# Reading Mutations in a Minibinder for a Cupin Protein

The target is a bacterial Cupin 2 conserved barrel domain protein.

Target sequence: MEVKVIKTFKEAKQIWLGLEQEGHRRKVFRAVDEEQIGAKNMVAGVTIFEPGERCAAHSHPGSEEIDFVISGGCLAIDVTNNKQIRMEKNDFMWIPDGVEHIHYNDTEEPLVLLWCYAPPGQLPTK

Starting binder sequence: MKLTEKQIDETVRIVLEEAGISKAEQQEIASKLRAATSKEEIKAVYDMVEDDYGVILIPDSDYKH

A model of the two together, with the target as the first chain:
Amino acid sequence: MEVKVIKTFKEAKQIWLGLEQEGHRRKVFRAVDEEQIGAKNMVAGVTIFEPGERCAAHSHPGSEEIDFVISGGCLAIDVTNNKQIRMEKNDFMWIPDGVEHIHYNDTEEPLVLLWCYAPPGQLPTK
Amino acid sequence: MKLTEKQIDETVRIVLEEAGISKAEQQEIASKLRAATSKEEIKAVYDMVEDDYGVILIPDSDYKH
């Protein structure tokens, strides 16, 4: 096994989410996982949220997550604990195992968010 | 679950931008999305789009991060 570089916006697996709910549309660039590069212990990528966009509440049972704001900013919502925390460019957020969270781009510029969680979740169902 | 016309148009526009599909292909996708009346039927159309055009669309409820 060797070092691998993924050119995120050219080579990552690109996935569109949230087309079924107004305001939830977003583009995911899944760069690091077992399928794509053989990573066994973590999953990482970048998600782009346009102004006004948000994700659905979600968690990763059994995994911890870190997020990092590459550009833009957002309101991070800890749904499990009913708390809201401002993230700005260059901020990290740590999300403990099982904590439901939402990112909401309440700003006027795109949010570019790096995320990584470990260990990885279960394989997708067929 | 049923997509609105606005949601169908946005979905077709995304596939056009990502894969450069013909007008006939755009109309086919729109027609199939318009006929879908459940999440399962919408997902079936998304799966066909991935298989035929390489554009990956996943319902939020099915996405594993």

Every structure and binding effect described here is computed, not measured.

## 1. E10D and T11I

In the binder's first helix, E10 forms a salt bridge with target R25, and T11 rests against target L19. What happens with E10D and T11I together?

Predicted affinity stays about level, and the starting design remains the baseline. The shorter D10 only grazes R25, while I11 keeps the L19 contact. Either the salt bridge contributes little or the more hydrophobic isoleucine offsets its loss.

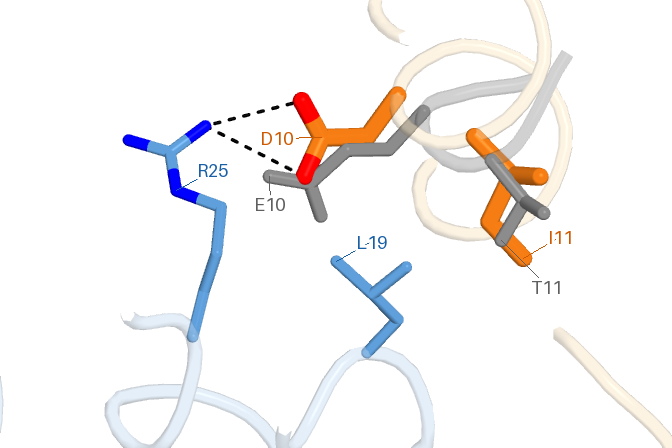
E10D and T11I beside target L19 and R25, with old side chains gray, new ones orange and target residues blue. In every panel, a dashed line is a polar contact in that particular model; the description keeps to bonds found in a majority of the models.

## 2. I56L and P59L

Binder strand residue I56 touches target K13 and I15 and pairs its backbone with target W16, while loop residue P59 hardly reaches target E20. How do I56L and P59L fare?

The calculation favors them, and both enter the baseline. L56 preserves the isoleucine's contacts, and L59 now lies against E20. That added contact may explain the gain, though neither mutation is tested alone.

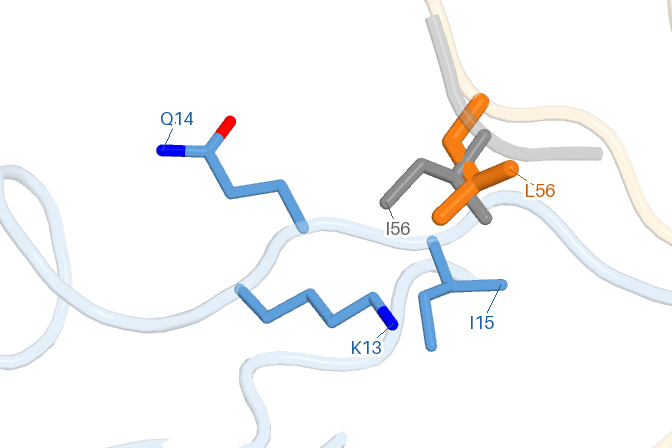
I56L with target K13, Q14 and I15.

## 3. L56S, I58M and H65V

On the binder strand, L56 meets target K13 and I15, and I58 meets target I15 and L17. The binder's terminal H65 sits against target H58 and H60, with a backbone hydrogen bond to target Y117. What follows from L56S, I58M and H65V?

Predicted affinity falls, so the baseline stands. S56 hydrogen-bonds to K13 and M58 keeps the same partners, but V65 trades the histidine's contacts for target G121. Binder L57 also loses target L19. The altered tail and thinner hydrophobic coverage along the strand are both plausible causes.

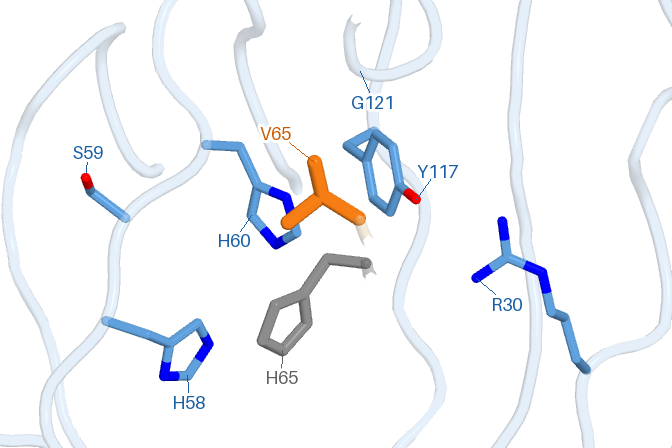
H65V near target H58, H60, Y117 and G121.

## 4. I14A and D60H

Binder I14, in the first helix, contacts target W16, L19 and R25. Binder loop residue D60 forms a salt bridge with target R26 and hydrogen bonds with target G18 and E20, despite sharing E20's negative charge. What do I14A and D60H do?

They are predicted to impair binding severely and are not kept. The variant has no reliable bound structure, so its contacts are unknown. Alanine would remove hydrophobic bulk and histidine the charge that pairs with R26; either loss could matter.

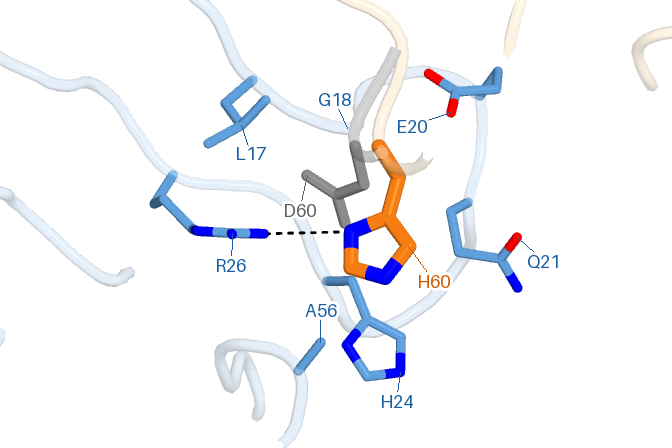
D60H amid target G18, E20, R26 and A56.

## 5. Y63M and K64R

In the binder's tail, Y63 lies on target I15 and L17 and hydrogen-bonds to target R30, while K64 only skims target R30 and P124. How does the calculation treat Y63M and K64R?

It disfavors them, leaving the baseline unchanged. M63 touches target I15, L17 and V28 but lacks the R30 bond, and R64 reaches target H58 and H60. Elsewhere, binder I42 and Y46 gain contacts with target E20, while binder L57 loses target L19 and binder D60 loses its bond to target G18. The new contacts apparently fail to repay the losses.

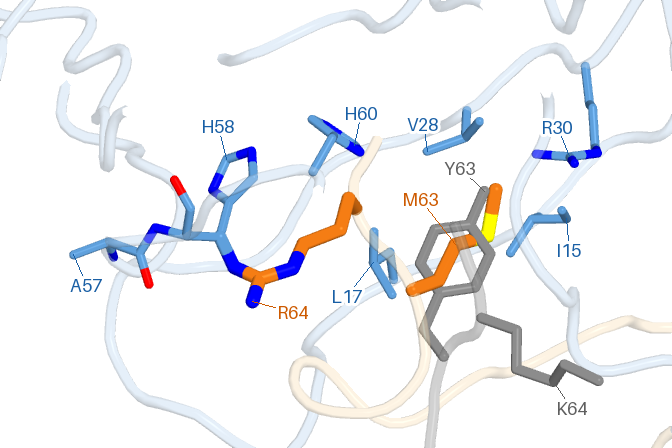
Y63M and K64R with target I15, L17, V28, R30, H58 and H60.

## 6. L57F

Binder L57 projects from the strand onto target W16 and L19. What is the effect of L57F?

This mutation is predicted to improve binding and joins the baseline. F57 has the same two partners, and its broad aromatic ring probably fits the tryptophan and leucine surface better. Nearby contacts shift both ways: binder E10 and E18 settle against L19 and W16, respectively, while binder T11, L56 and D60 lose contacts with target L19, K13 and G18.

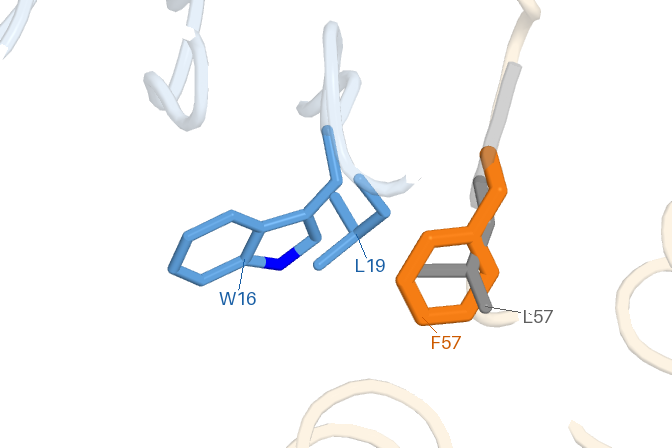
L57F beside target W16 and L19.

## 7. L56F, F57V and I58Y

Binder L56 and I58 pair their backbones with target W16 and together cover target I15 and L17. Between them, F57 faces target W16 and L19. How does the strand respond to L56F, F57V and I58Y?

The combination is computed to be highly unfavorable and is dropped. No dependable binding geometry emerges. The larger flanking rings may crowd the strand pairing, and valine may cover too little of W16, but these effects cannot be separated.

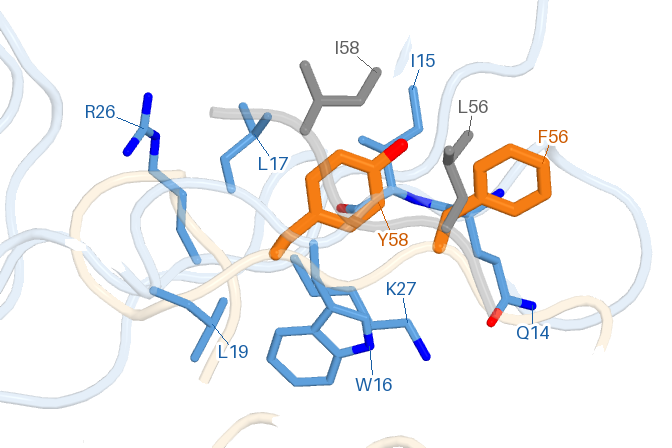
I58Y and L56F laid onto the earlier design's pose, near target I15, W16 and L17.

## 8. T37N

Binder T37 sits in a loop and has no consistent contact with the target. Does T37N change anything?

It is predicted to be harmless but offers no gain, so the baseline keeps T37. N37 likewise makes no lasting contact, which probably explains the tolerance. Binder H65 stops resting against target Y117, with no evident cost.

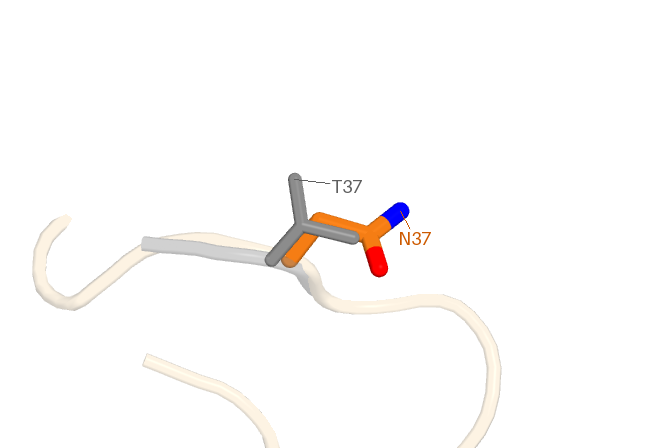
T37N, with no target residue close enough to draw.

## 9. L3V, E18F and F57I

Binder loop residue L3 touches target E20, and strand residue F57 covers target W16 and L19. From the binder's first helix, E18 hydrogen-bonds to W16 and forms a salt bridge with target K27. What results from L3V, E18F and F57I?

Predicted affinity falls sharply, and the baseline holds. V3 and I57 retain their partners, but F18 makes no stable target contact. Losing the glutamate's polar interactions is a likely cause, although removing the aromatic ring at position 57 may contribute.

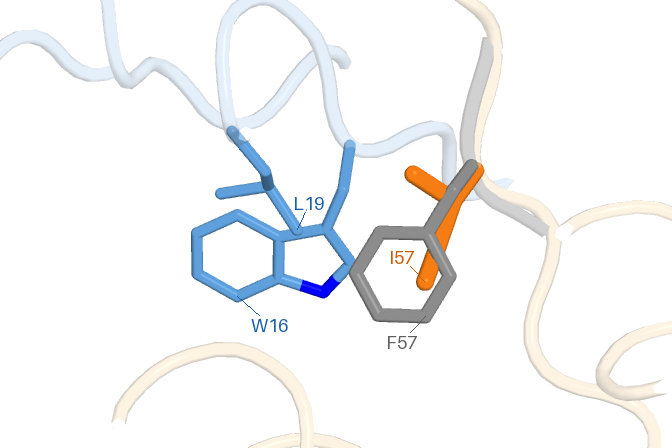
F57I with target W16 and L19.

## 10. L3I and E10M

Binder L3 leans on target E20, while binder E10 touches target L19 and pairs its charge with target R25. Where do L3I and E10M leave the design?

Computed binding is essentially unchanged, and the variant is not adopted. I3 still meets E20, and M10 lies along R25 without the salt bridge or the L19 contact. Binder Q7 shifts from target E20 to target L19 and Q21. The salt bridge again looks dispensable.

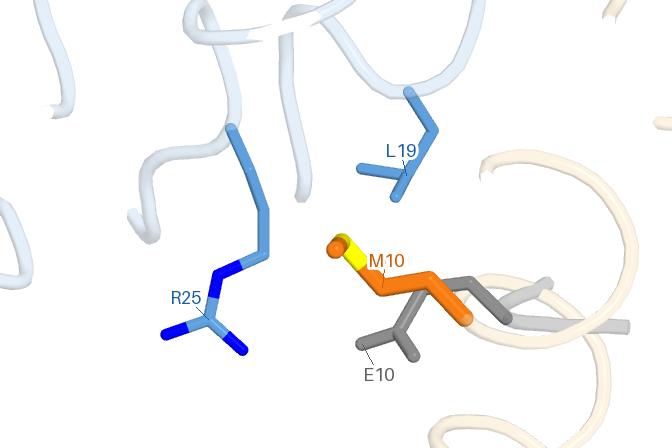
E10M beside target L19 and R25.

## 11. E5Q

Binder E5 belongs to the first helix and has no regular partner on the target. What does removing its charge with E5Q do?

The calculation is largely indifferent, and E5 stays in the baseline. Q5 also finds no partner, suggesting that this charge matters little to the interface. Binder I14 loses contact with target L19 without an apparent penalty.

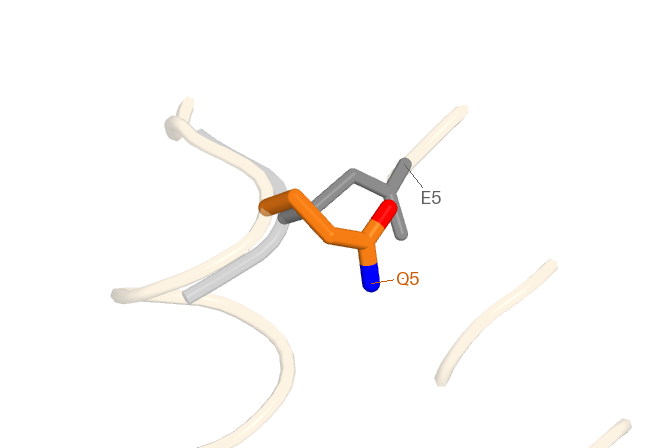
E5Q, with no target residue near enough to show.

## 12. Y46M and F57M

Y46, in the binder's third helix, brushes target L19 and E20, while binder F57 sits on target W16 and L19. How do Y46M and F57M compare with these aromatic residues?

They are strongly disfavored by the calculation and are discarded. Both methionines touch L19, but M57 does not engage W16. Binder E18 also loses its hydrogen bond to W16, and other first-helix contacts rearrange. A poorer fit around the tryptophan is a reasonable explanation, though Y46M may share the blame.

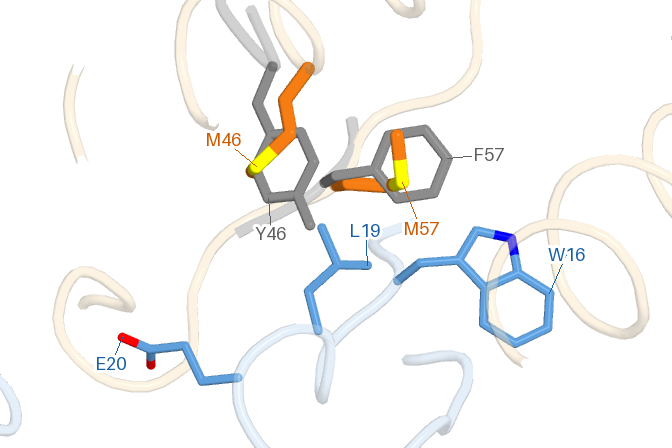
F57M and Y46M near target W16, L19 and E20.

## 13. M1F, E10M and L59Q

Binder loop residues M1 and L59 both contact target E20, and binder E10 meets target L19 and R25. What comes of M1F, E10M and L59Q?

The set is predicted to be very harmful, so the baseline is retained. The binder cannot be placed with confidence, leaving no contacts to explain the result. Because E10M is tolerated in variant 10, suspicion falls on the bulky F1, the polar Q59, or both.

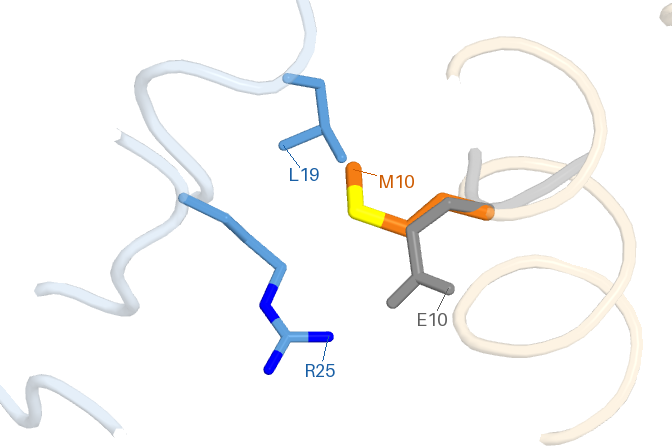
E10M laid onto the earlier design's pose, beside target L19 and R25.

## 14. Q7L, E18R and I58L

In the binder's first helix, Q7 hydrogen-bonds to the backbone of target E20, and E18 engages target W16 and K27. Binder I58 covers target I15 and L17. What happens with Q7L, E18R and I58L?

Predicted affinity falls steeply, and none is carried forward. L7 spreads across target L19 through E22 without the hydrogen bond, and L58 keeps the strand pairing but loses L17. R18 bonds to target Q14 and brings a positive charge close to K27. Replacing attraction with repulsion probably hurts, alongside the other losses.

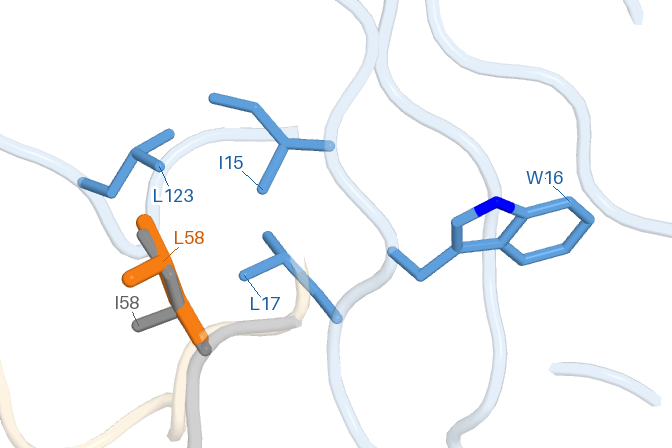
I58L with target I15, W16, L17 and L123.

## 15. I14V

Binder I14 reaches from the first helix to target W16 and L19. What does trimming it with I14V do?

The mutation is computed to be roughly neutral, and the baseline keeps I14. V14 touches W16 but no longer L19, which suggests that this position need not reach both.

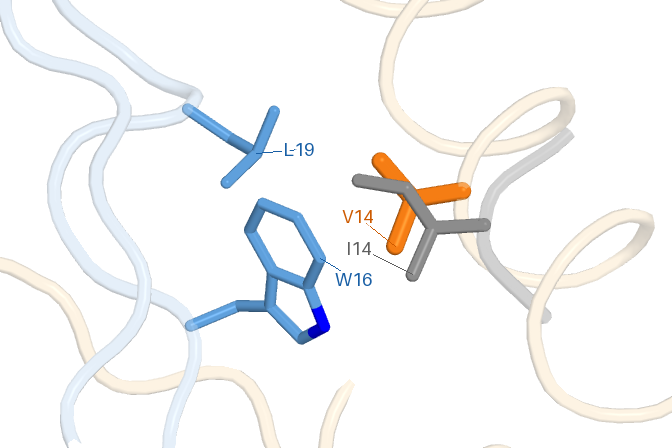
I14V beside target W16 and L19.

## 16. L3I, E10M and K43R

Binder L3 contacts target E20, binder E10 contacts target L19 and R25, and K43, in the binder's third helix, has no persistent target contact. How do L3I, E10M and K43R fare together?

Predicted affinity rises, and all three enter the baseline. I3 meets E20, M10 meets R25, and binder Q7 moves from E20 to target L19, Q21 and E22. Only K43R distinguishes this from variant 10, so it appears to tip the balance. Yet R43 has no lasting target partner, and the contacts do not clearly explain its benefit.

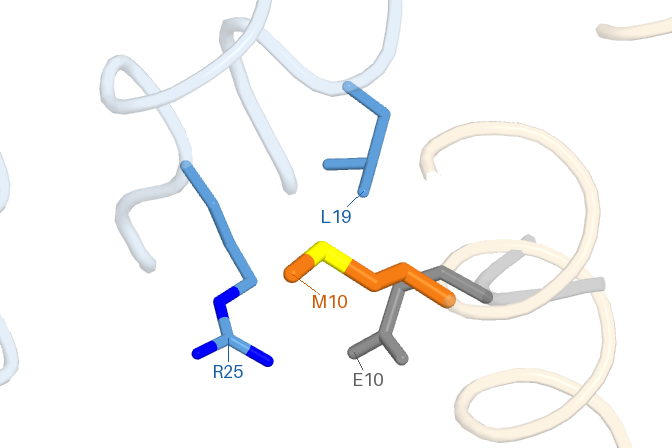
E10M with target L19 and R25.

## 17. L59I and D60R

In the loop after the binder strand, L59 rests on target E20. Binder D60 hydrogen-bonds to target G18 and E20, touches target A56 and forms a salt bridge with target R26. What is the effect of L59I and D60R?

The pair is predicted to impair binding greatly and is not kept. No trustworthy bound arrangement is found. Arginine could repel R26, and variant 4 also suffers when the aspartate is replaced, but both variants carry a second mutation.

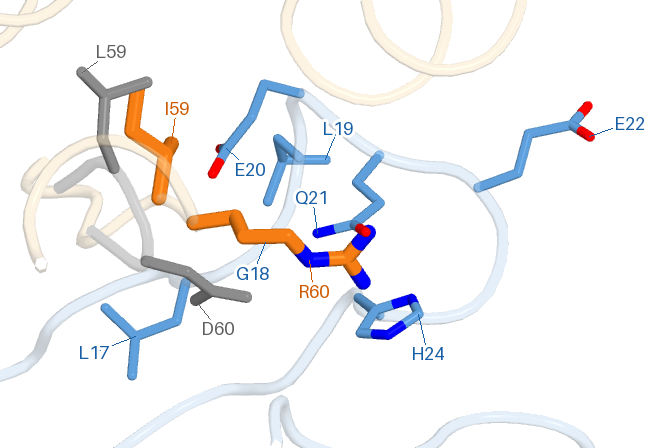
D60R and L59I laid onto the earlier design's pose, near target G18, L19, E20 and Q21.

## The final design

The best design is variant 16, carrying L3I, E10M, K43R, I56L, L57F and P59L. The calculation strongly favors it over the start and models its interface with confidence.

Final binder sequence: MKITEKQIDMTVRIVLEEAGISKAEQQEIASKLRAATSKEEIRAVYDMVEDDYGVLFILDSDYKH

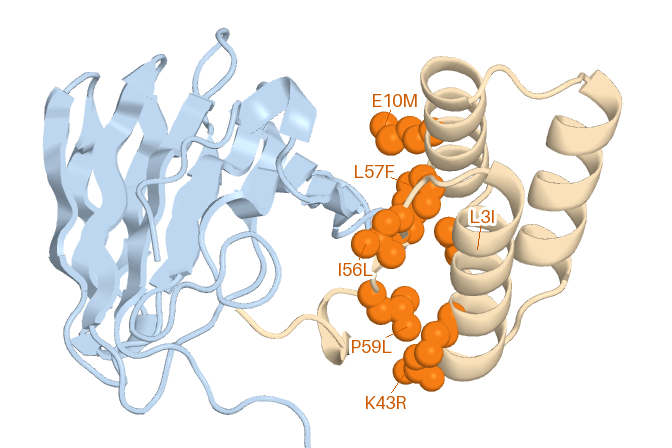
The final complex, with the target pale blue, the binder pale orange and side chains that differ from the start as orange spheres.

## What this target wants from a binder

The predictions favor a binder strand that pairs with the backbone of target W16 and covers the hydrophobic target residues I15, W16, L17 and L19. Leucine suits binder position 56 and isoleucine position 58. Phenylalanine at 57 has the clearest support, since it improves predicted binding by itself.

Around this core, the favored designs keep acidic side chains at binder positions 18 and 60, facing target K27 and R26. They also have an aliphatic residue at 14 against target W16, leucine at 59 against target E20, and a tail whose Y63 and H65 reach target R30 and H60. Binder positions 3, 5, 10 and 37 tolerate some change, and arginine at 43 appears helpful for unclear reasons.

The predictions argue against removing or reversing the charges at binder positions 18 and 60, giving up the ring at 57, flanking it with bulky aromatics, or stripping the tail of its hydrogen bonds. These cautions all come from variants with several mutations, so the cost of each individual change remains an inference.